Interviewer: The target is phosphopantetheine--protein transferase from Bacillota: MTKLYFLKIENAVNYSQLFARKVLGQCLDVDGSSLSLGINEFGKPYLRDYPNIHYNIAHKKGAIVCAVLDRPVGVDLEEVKNFNKRVAQRFFTQNEQDYVFARKRNQDLRFAKIWTRKEAFVKWVGKGMTIPFDSFDVLKIDKRNVFIHTEYVGGYIISVCHSWHFGRVEHLTYRETLL

The starting minibinder is: MTIRGRREKTPEYRLYTATARDEKGEVRATIYPFIYDGTEDDDVVYRRFLNFFAMLVELFVNNPDEDKRQRR

Backbone model:
């Protein structure tokens, strides 16, 4: 049961918490306003009364994404726009930097792919800022244990990260070759 | 407010999307793509998806004044 909800709407940042409750309510067939939500010691929100249901949310001013899964999940989204090269130099492995800067064309797209994959991975782990971004490589993650899927949709790059469930294939779309 | 959905099938999954347009034809909200890989009847799942989107449009597209029902 893998659910990904991506909503484009003006002023989306104002609705992220309510959107999460509505998505969870839909998935659980209950009134989302009645759900008890908590924050772990690292700032990751969680669902108190449904220990087998996990969710994660990310937003920008014009879009929200919420993922709901039967195991820990991380999700992030980013607009494809000009990026700060110093951010890549500070937070990416050398291999990831080489990927971003390999050509002049589409550096912003490749940056957004790496950035969202790192954010989704860290959010999947659920330990906040304790994992340095340059200590792991989202281009070399072992797919037998961890799935990271990245899509370009509606003007946004969206990455989802979760553990692989044996005998099951998790799909959003097959878009990784676009970057 | 007019809501239009689309559904597509790939070998691995089903995709649902929907847009809400105002009376001038401007897009006010879009939900992108809901992926379904289960076994329920496609028409049932698609209607549930559209009803959910309609509820979101009602809640989020309206201005600071409260409820704005665009559904009958």
């Amino acid at each position: 049961m893998t659910k990904l909800y991506f909503l484009k709407i003006e002023n989306a940042v104002n609705y992220s918490q309510l959107f999460a409750r509505k998505v969870l309510g839909q998935c659980l067939d209950v009134d989302g306003s009645s759900l008890s939500l908590g924050i772990n010691e690292f700032g990751k929100p969680y669902l108190r009364d449904y220990p087998n249901i996990h969710y994660n949310i990310a937003h920008k001013k014009g879009a929200i994404v919420c993922a709901v899964l039967d195991r820990p999940v991380g999700v992030d989204l980013e607009e494809v726009k000009n990026f700060n090269k110093r951010v890549a130099q500070r937070f990416f492995t050398q291999n990831e930097q080489d990927y971003v800067f390999a050509r002049k064309r589409n550096q912003d797209l490749r940056f957004a792919k790496i950035w969202t994959r790192k954010e989704a991975f860290v959010k999947w782990v659920g330990k906040g800022m304790t994992i340095p971004f340059d200590s792991f490589d989202v281009l070399k993650i072992d797919k037998r244990n961890v799935f990271i899927h990245t899509e370009y949709v509606g003007g946004y790059i969206i990455s989802v990260c979760h553990s692989w469930h044996f005998g099951r294939v998790e799909h959003l779309t097959y878009r990784e070759t676009l970057l | 407010m007019t809501i239009r959905g689309r559904r597509e099938k790939t070998p691995e999954y089903r995709l649902y999307t929907a847009t809400a347009r105002d009376e001038k034809g401007e897009v006010r909200a879009t939900i992108y793509p809901f992926i379904y890989d289960g076994t329920e009847d496609d028409d049932v799942v698609y209607r549930r998806f559209l009803n959910f989107f309609a509820m979101l449009v009602e809640l989020f597209v309206n201005n600071p004044d409260e409820d704005k029902r665009q559904r009958r």

Designer: All structures and binding changes here are computational predictions, not experimental observations.

Interviewer: What does A29I do?

Designer: The binder's Ala29, on strand 3, rests against target Ile9. Isoleucine is predicted to impair binding greatly. No reliable pose emerges, so crowding by the larger, branched side chain is only a guess. The starting design remains the parent.

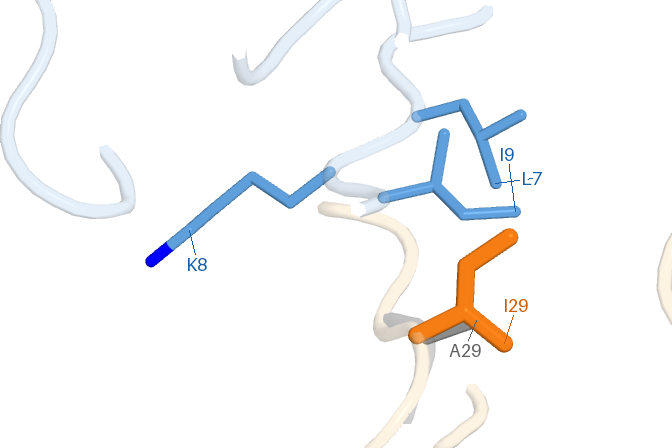
A29I laid onto the parent's pose near target Leu7, Lys8 and Ile9, with the old side chain gray, the new one orange and target residues blue. The close-ups each come from a single predicted structure, whose polar contacts are dashed; the description keeps to bonds found in a majority of the models.

Interviewer: And D67A?

Designer: Asp67, on the binder's helix 2, has no steady target contact. The substitution is predicted to improve binding greatly. The pose shifts and Ala67 meets target Tyr15. Binder Gln70 now touches target Leu18 and hydrogen-bonds to Lys22, while binder Arg71 bonds to the target's Asn14 backbone, although binder Ala29 and Leu59 lose contacts. A small, uncharged side chain probably lets this helix settle closer. This variant becomes the parent.

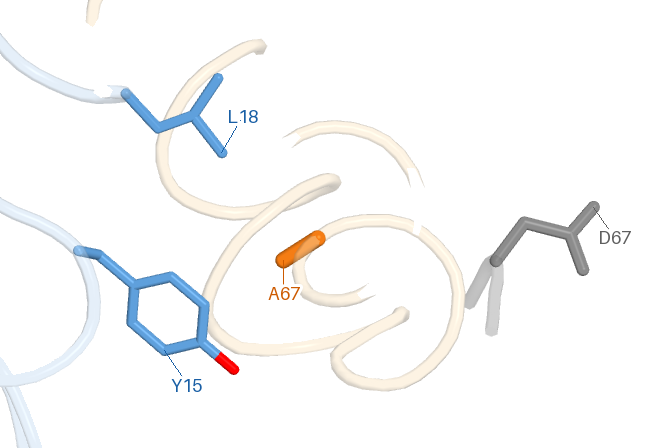
D67A beside target Tyr15 and Leu18, with the old binder laid onto the new pose.

Interviewer: What about A67M?

Designer: Replacing that alanine, which lies against target Tyr15, is predicted to impair binding severely. Methionine reaches both Tyr15 and Leu18, but binder Gln70 loses its bond to target Lys22, and binder Arg71 leaves Tyr15. Despite some packing gained elsewhere, the extra bulk seems to prop helix 2 away.

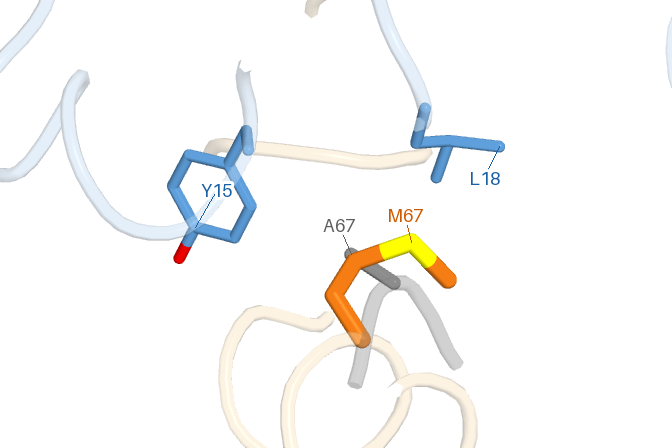
A67M with target Tyr15 and Leu18.

Interviewer: How does M55W fare?

Designer: Met55, on binder helix 1, leans on target Lys22. Tryptophan is predicted to impair binding sharply. It still touches Lys22, but the pose moves and the strand pairing slips by two residues: binder Arg28 and Thr30 take over the backbone bonds that Thr30 and Tyr32 make to target Lys8 and Phe6. The large ring may not fit the parent's arrangement.

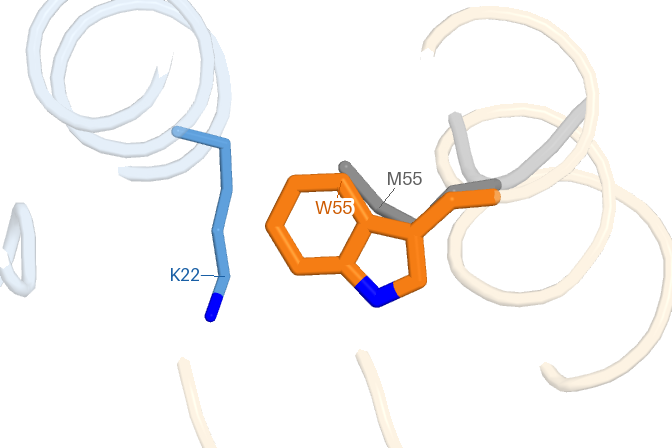
M55W beside target Lys22, with the old binder laid onto the new pose.

Interviewer: And F52Y, on the same helix?

Designer: The binder's Phe52 nestles among target Tyr5, Lys22, Val23 and Gln26. Adding a hydroxyl is predicted to impair binding greatly. With no dependable pose to inspect, I can only infer that a polar group at the ring's tip would be buried without a partner.

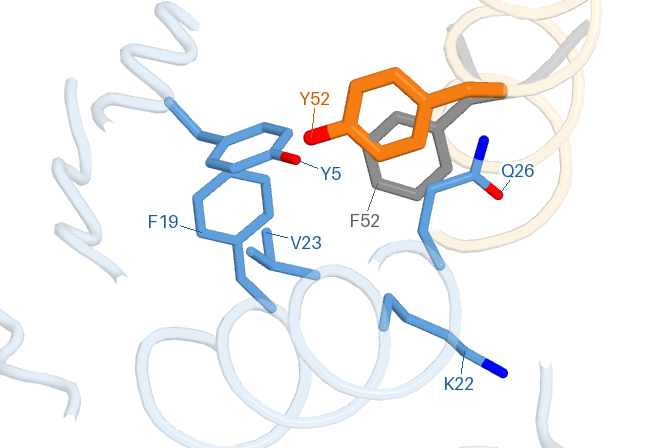
F52Y laid onto the parent's pose among target Tyr5, Phe19, Lys22, Val23 and Gln26.

Interviewer: What about F52L?

Designer: Exchanging the same ring for leucine is also predicted to impair binding greatly. Leucine keeps target Tyr5 and Gln26 but loses Lys22 and Val23, and the pose shifts with the same strand slippage. Being hydrophobic is apparently not enough; the site seems to need a broad ring.

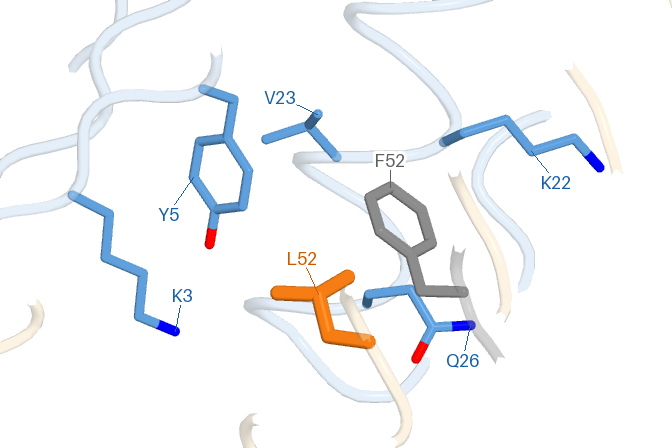
F52L with target Lys3, Tyr5, Lys22, Val23 and Gln26.

Interviewer: What happens with T30N?

Designer: Thr30, on binder strand 3, pairs backbone to backbone with target Lys8. Asparagine is predicted to impair binding, though less drastically. It pairs with target Phe6 instead, displacing binder Tyr32, and touches Phe6 and Val153. Asparagine's weaker preference for strands may unsettle the register. The parent still carries only D67A.

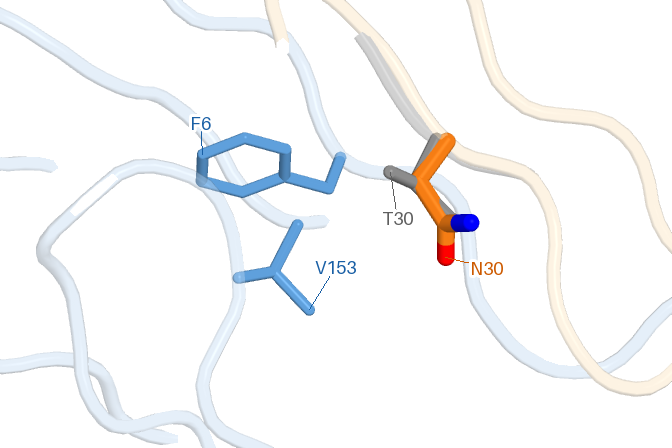
T30N near target Phe6 and Val153, with the old binder laid onto the new pose.

Interviewer: And P33L?

Designer: Pro33, further along that strand, only grazes target Leu4 and Glu151. Leucine is predicted to improve binding by a wide margin. It sits against target Tyr5, binder Ala29 and Ile31 touch target Ile9 and Leu7 respectively, and binder Tyr36 pairs with the backbone of target Thr2. Binder Leu15 does lose target Arg175. Proline lacks a backbone NH and distorts strands, so replacing it probably extends the pairing while adding hydrophobic contact. This variant is the new parent.

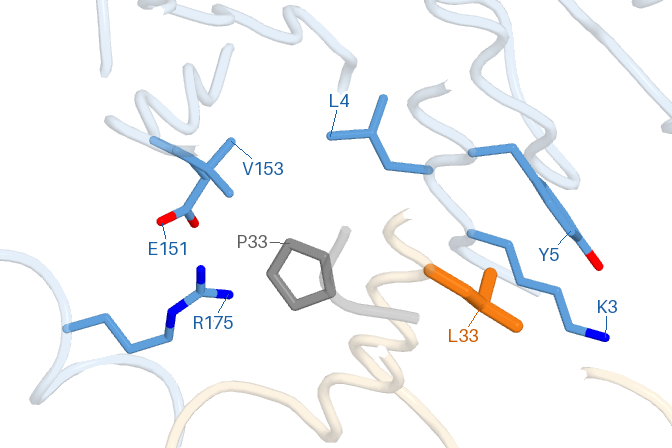
P33L with target Lys3, Leu4, Tyr5, Glu151, Val153 and Arg175.

Interviewer: What does Y13R do?

Designer: Tyr13, on binder strand 2, brushes target Glu151. Predicted binding is essentially unchanged. Arginine forms a salt bridge with Glu151, but the one between binder Arg48 and target Asp29 disappears, perhaps cancelling the gain. The parent stays.

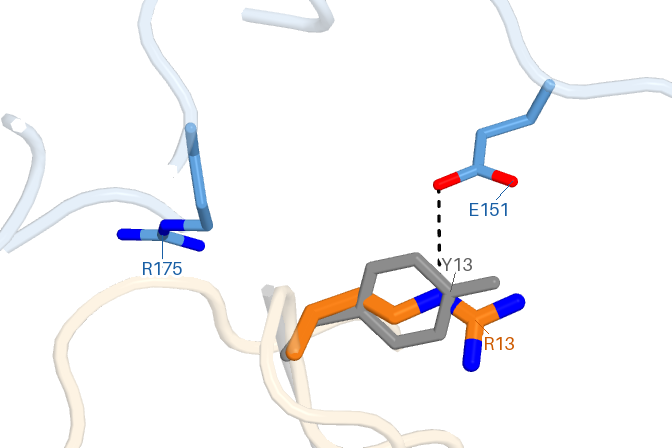
Y13R with target Glu151 and Arg175.

Interviewer: How about Y36L?

Designer: Besides its backbone pairing, Tyr36, in a binder loop, touches target Thr2 and His149 and hydrogen-bonds to Glu151. Leucine is predicted to leave binding about the same and is not kept. Only the pairing and packing with Thr2 survive, suggesting that the ring's other contacts are dispensable.

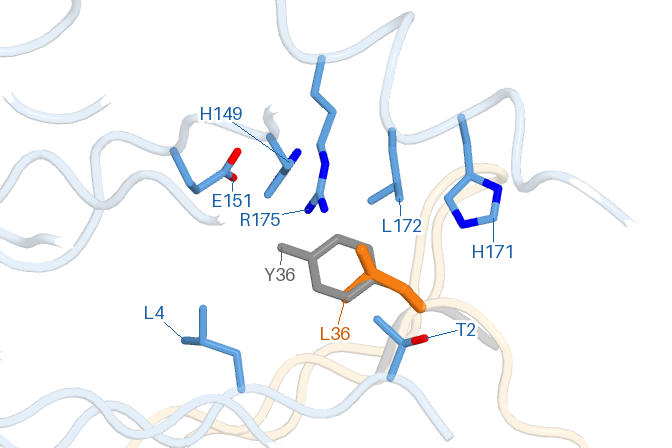
Y36L with target residues including Thr2, His149 and Glu151.

Interviewer: And F52W?

Designer: In this parent, Phe52 still contacts target Tyr5, Lys22, Val23 and Gln26. With tryptophan, predicted binding holds level. It keeps those partners and hydrogen-bonds to the Lys22 backbone, while neighbouring contacts are both gained and lost. Unlike leucine it offers a broad ring, and its polar group finds a partner, which tyrosine's may not. Phenylalanine stays.

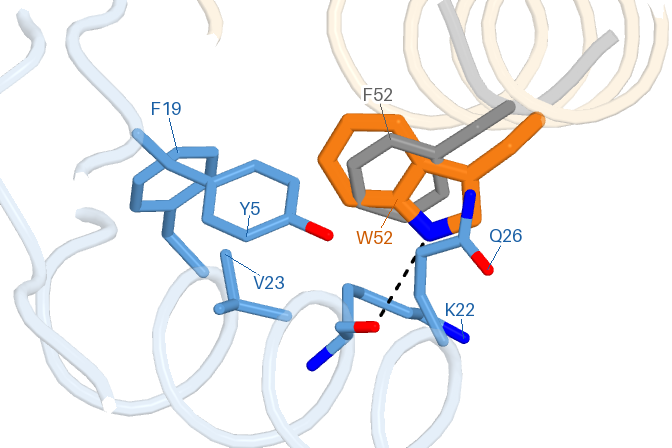
F52W among target Tyr5, Phe19, Lys22, Val23 and Gln26.

Interviewer: What about T30A?

Designer: Binder Thr30 still pairs with target Lys8. Alanine is predicted to make little difference and is not adopted. The backbone bond persists, though binder Ala29 and Val61 lose target Ile9. Alanine is no strong strand former either, so asparagine's penalty may involve its particular polar side chain, or the earlier, proline-containing parent.

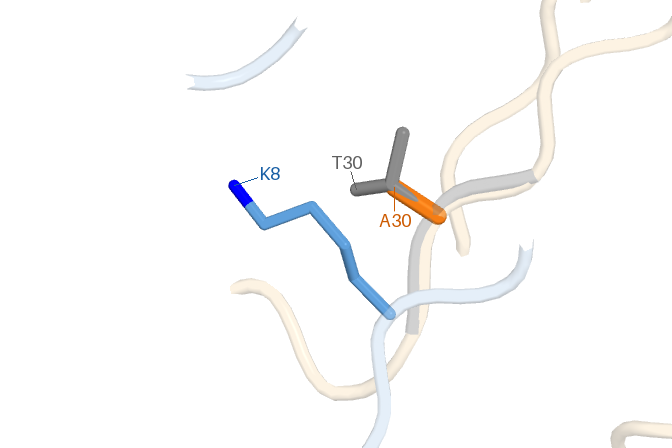
T30A beside target Lys8.

Interviewer: How does I35D fare?

Designer: Ile35, on binder strand 3, lies against target Lys3. Binding is predicted to stay much the same, so isoleucine remains. Binder Asp35 and Asp37 both form salt bridges with Lys3, but binder Tyr36 and Asp37 lose hydrogen bonds, plausibly an even trade.

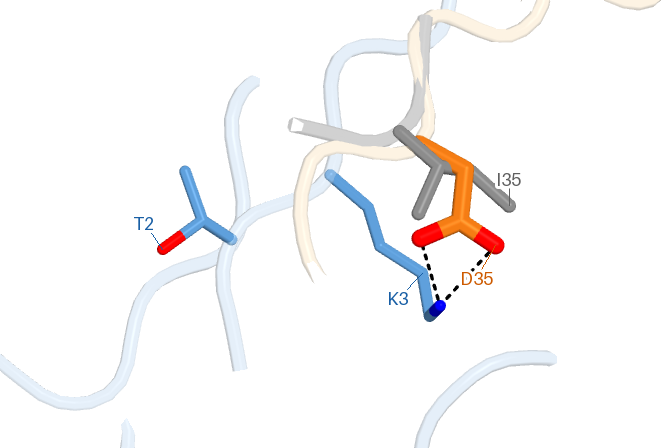
I35D with target Thr2 and Lys3.

Interviewer: And V44A?

Designer: Val44, on binder helix 1, makes no lasting contact with the target. The substitution is predicted to be neutral and is not carried forward. Alanine makes none either, which likely explains the indifference.

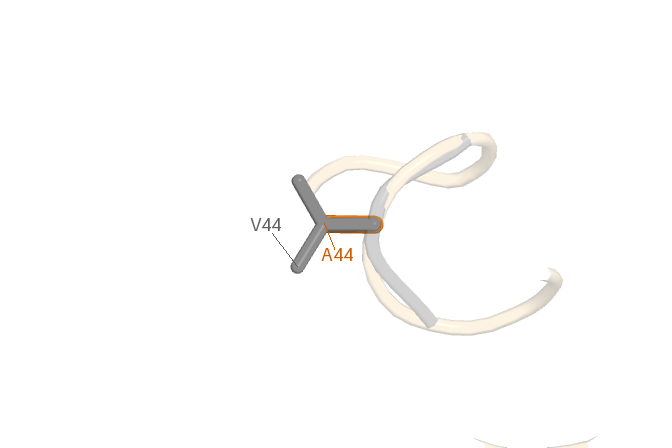
V44A, with no target residue near enough to draw.

Interviewer: What does D37Q do?

Designer: Asp37, in a binder loop, touches and hydrogen-bonds to target Met1 and Thr2. Predicted binding hardly changes, and the parent is retained. Glutamine merely skims target Met1 and Trp164, while binder Tyr13, Ile35 and Tyr36 gain packing. Either that compensates, or the lost bonds contribute little.

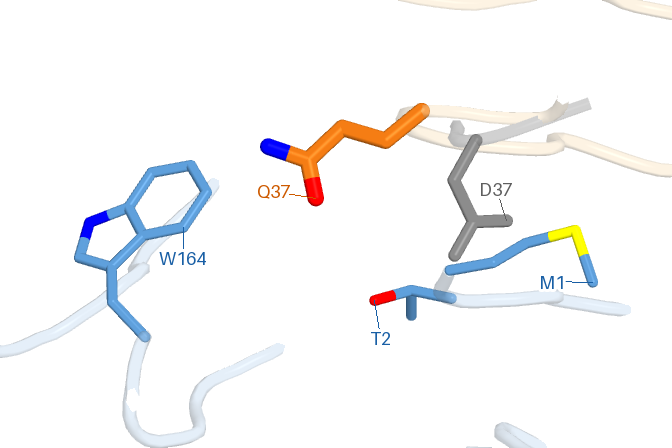
D37Q with target Met1, Thr2 and Trp164.

Interviewer: Which design comes out best overall?

Designer: The one carrying D67A and P33L, predicted to bind far better than the start: MTIRGRREKTPEYRLYTATARDEKGEVRATIYLFIYDGTEDDDVVYRRFLNFFAMLVELFVNNPDEAKRQRR

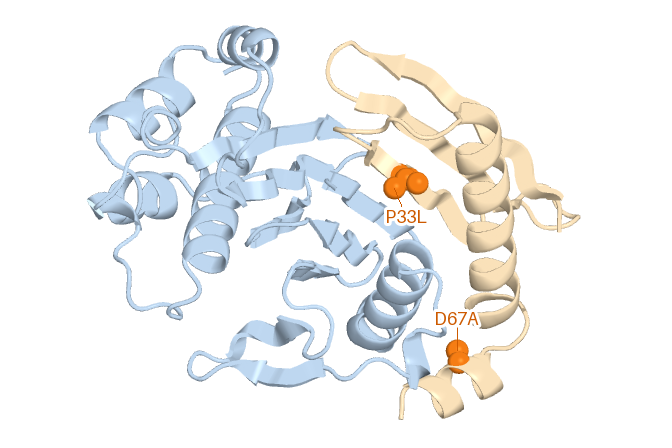
The final complex, with the target pale blue, the binder pale orange and the P33L and D67A side chains as orange spheres.

Interviewer: So what does this target want from a binder?

Designer: The predictions favor a continuous strand pairing, with binder residues 30, 32, 34 and 36 bonded to the backbones of target Lys8, Phe6, Leu4 and Thr2, and a hydrophobic leucine at 33 against target Tyr5. Alongside, they favor phenylalanine or tryptophan at binder position 52, while Met55, Leu56 and Phe60 cover the target helix around Phe19 and Lys22. Small alanine suits binder positions 29 and 67, facing target Ile9 and Tyr15.

In the binder, they argue against proline at 33, aspartate at 67, added bulk at 29, 55 or 67, tyrosine or leucine at 52, and probably asparagine at 30. Extra salt bridges around the edges bring no predicted gain.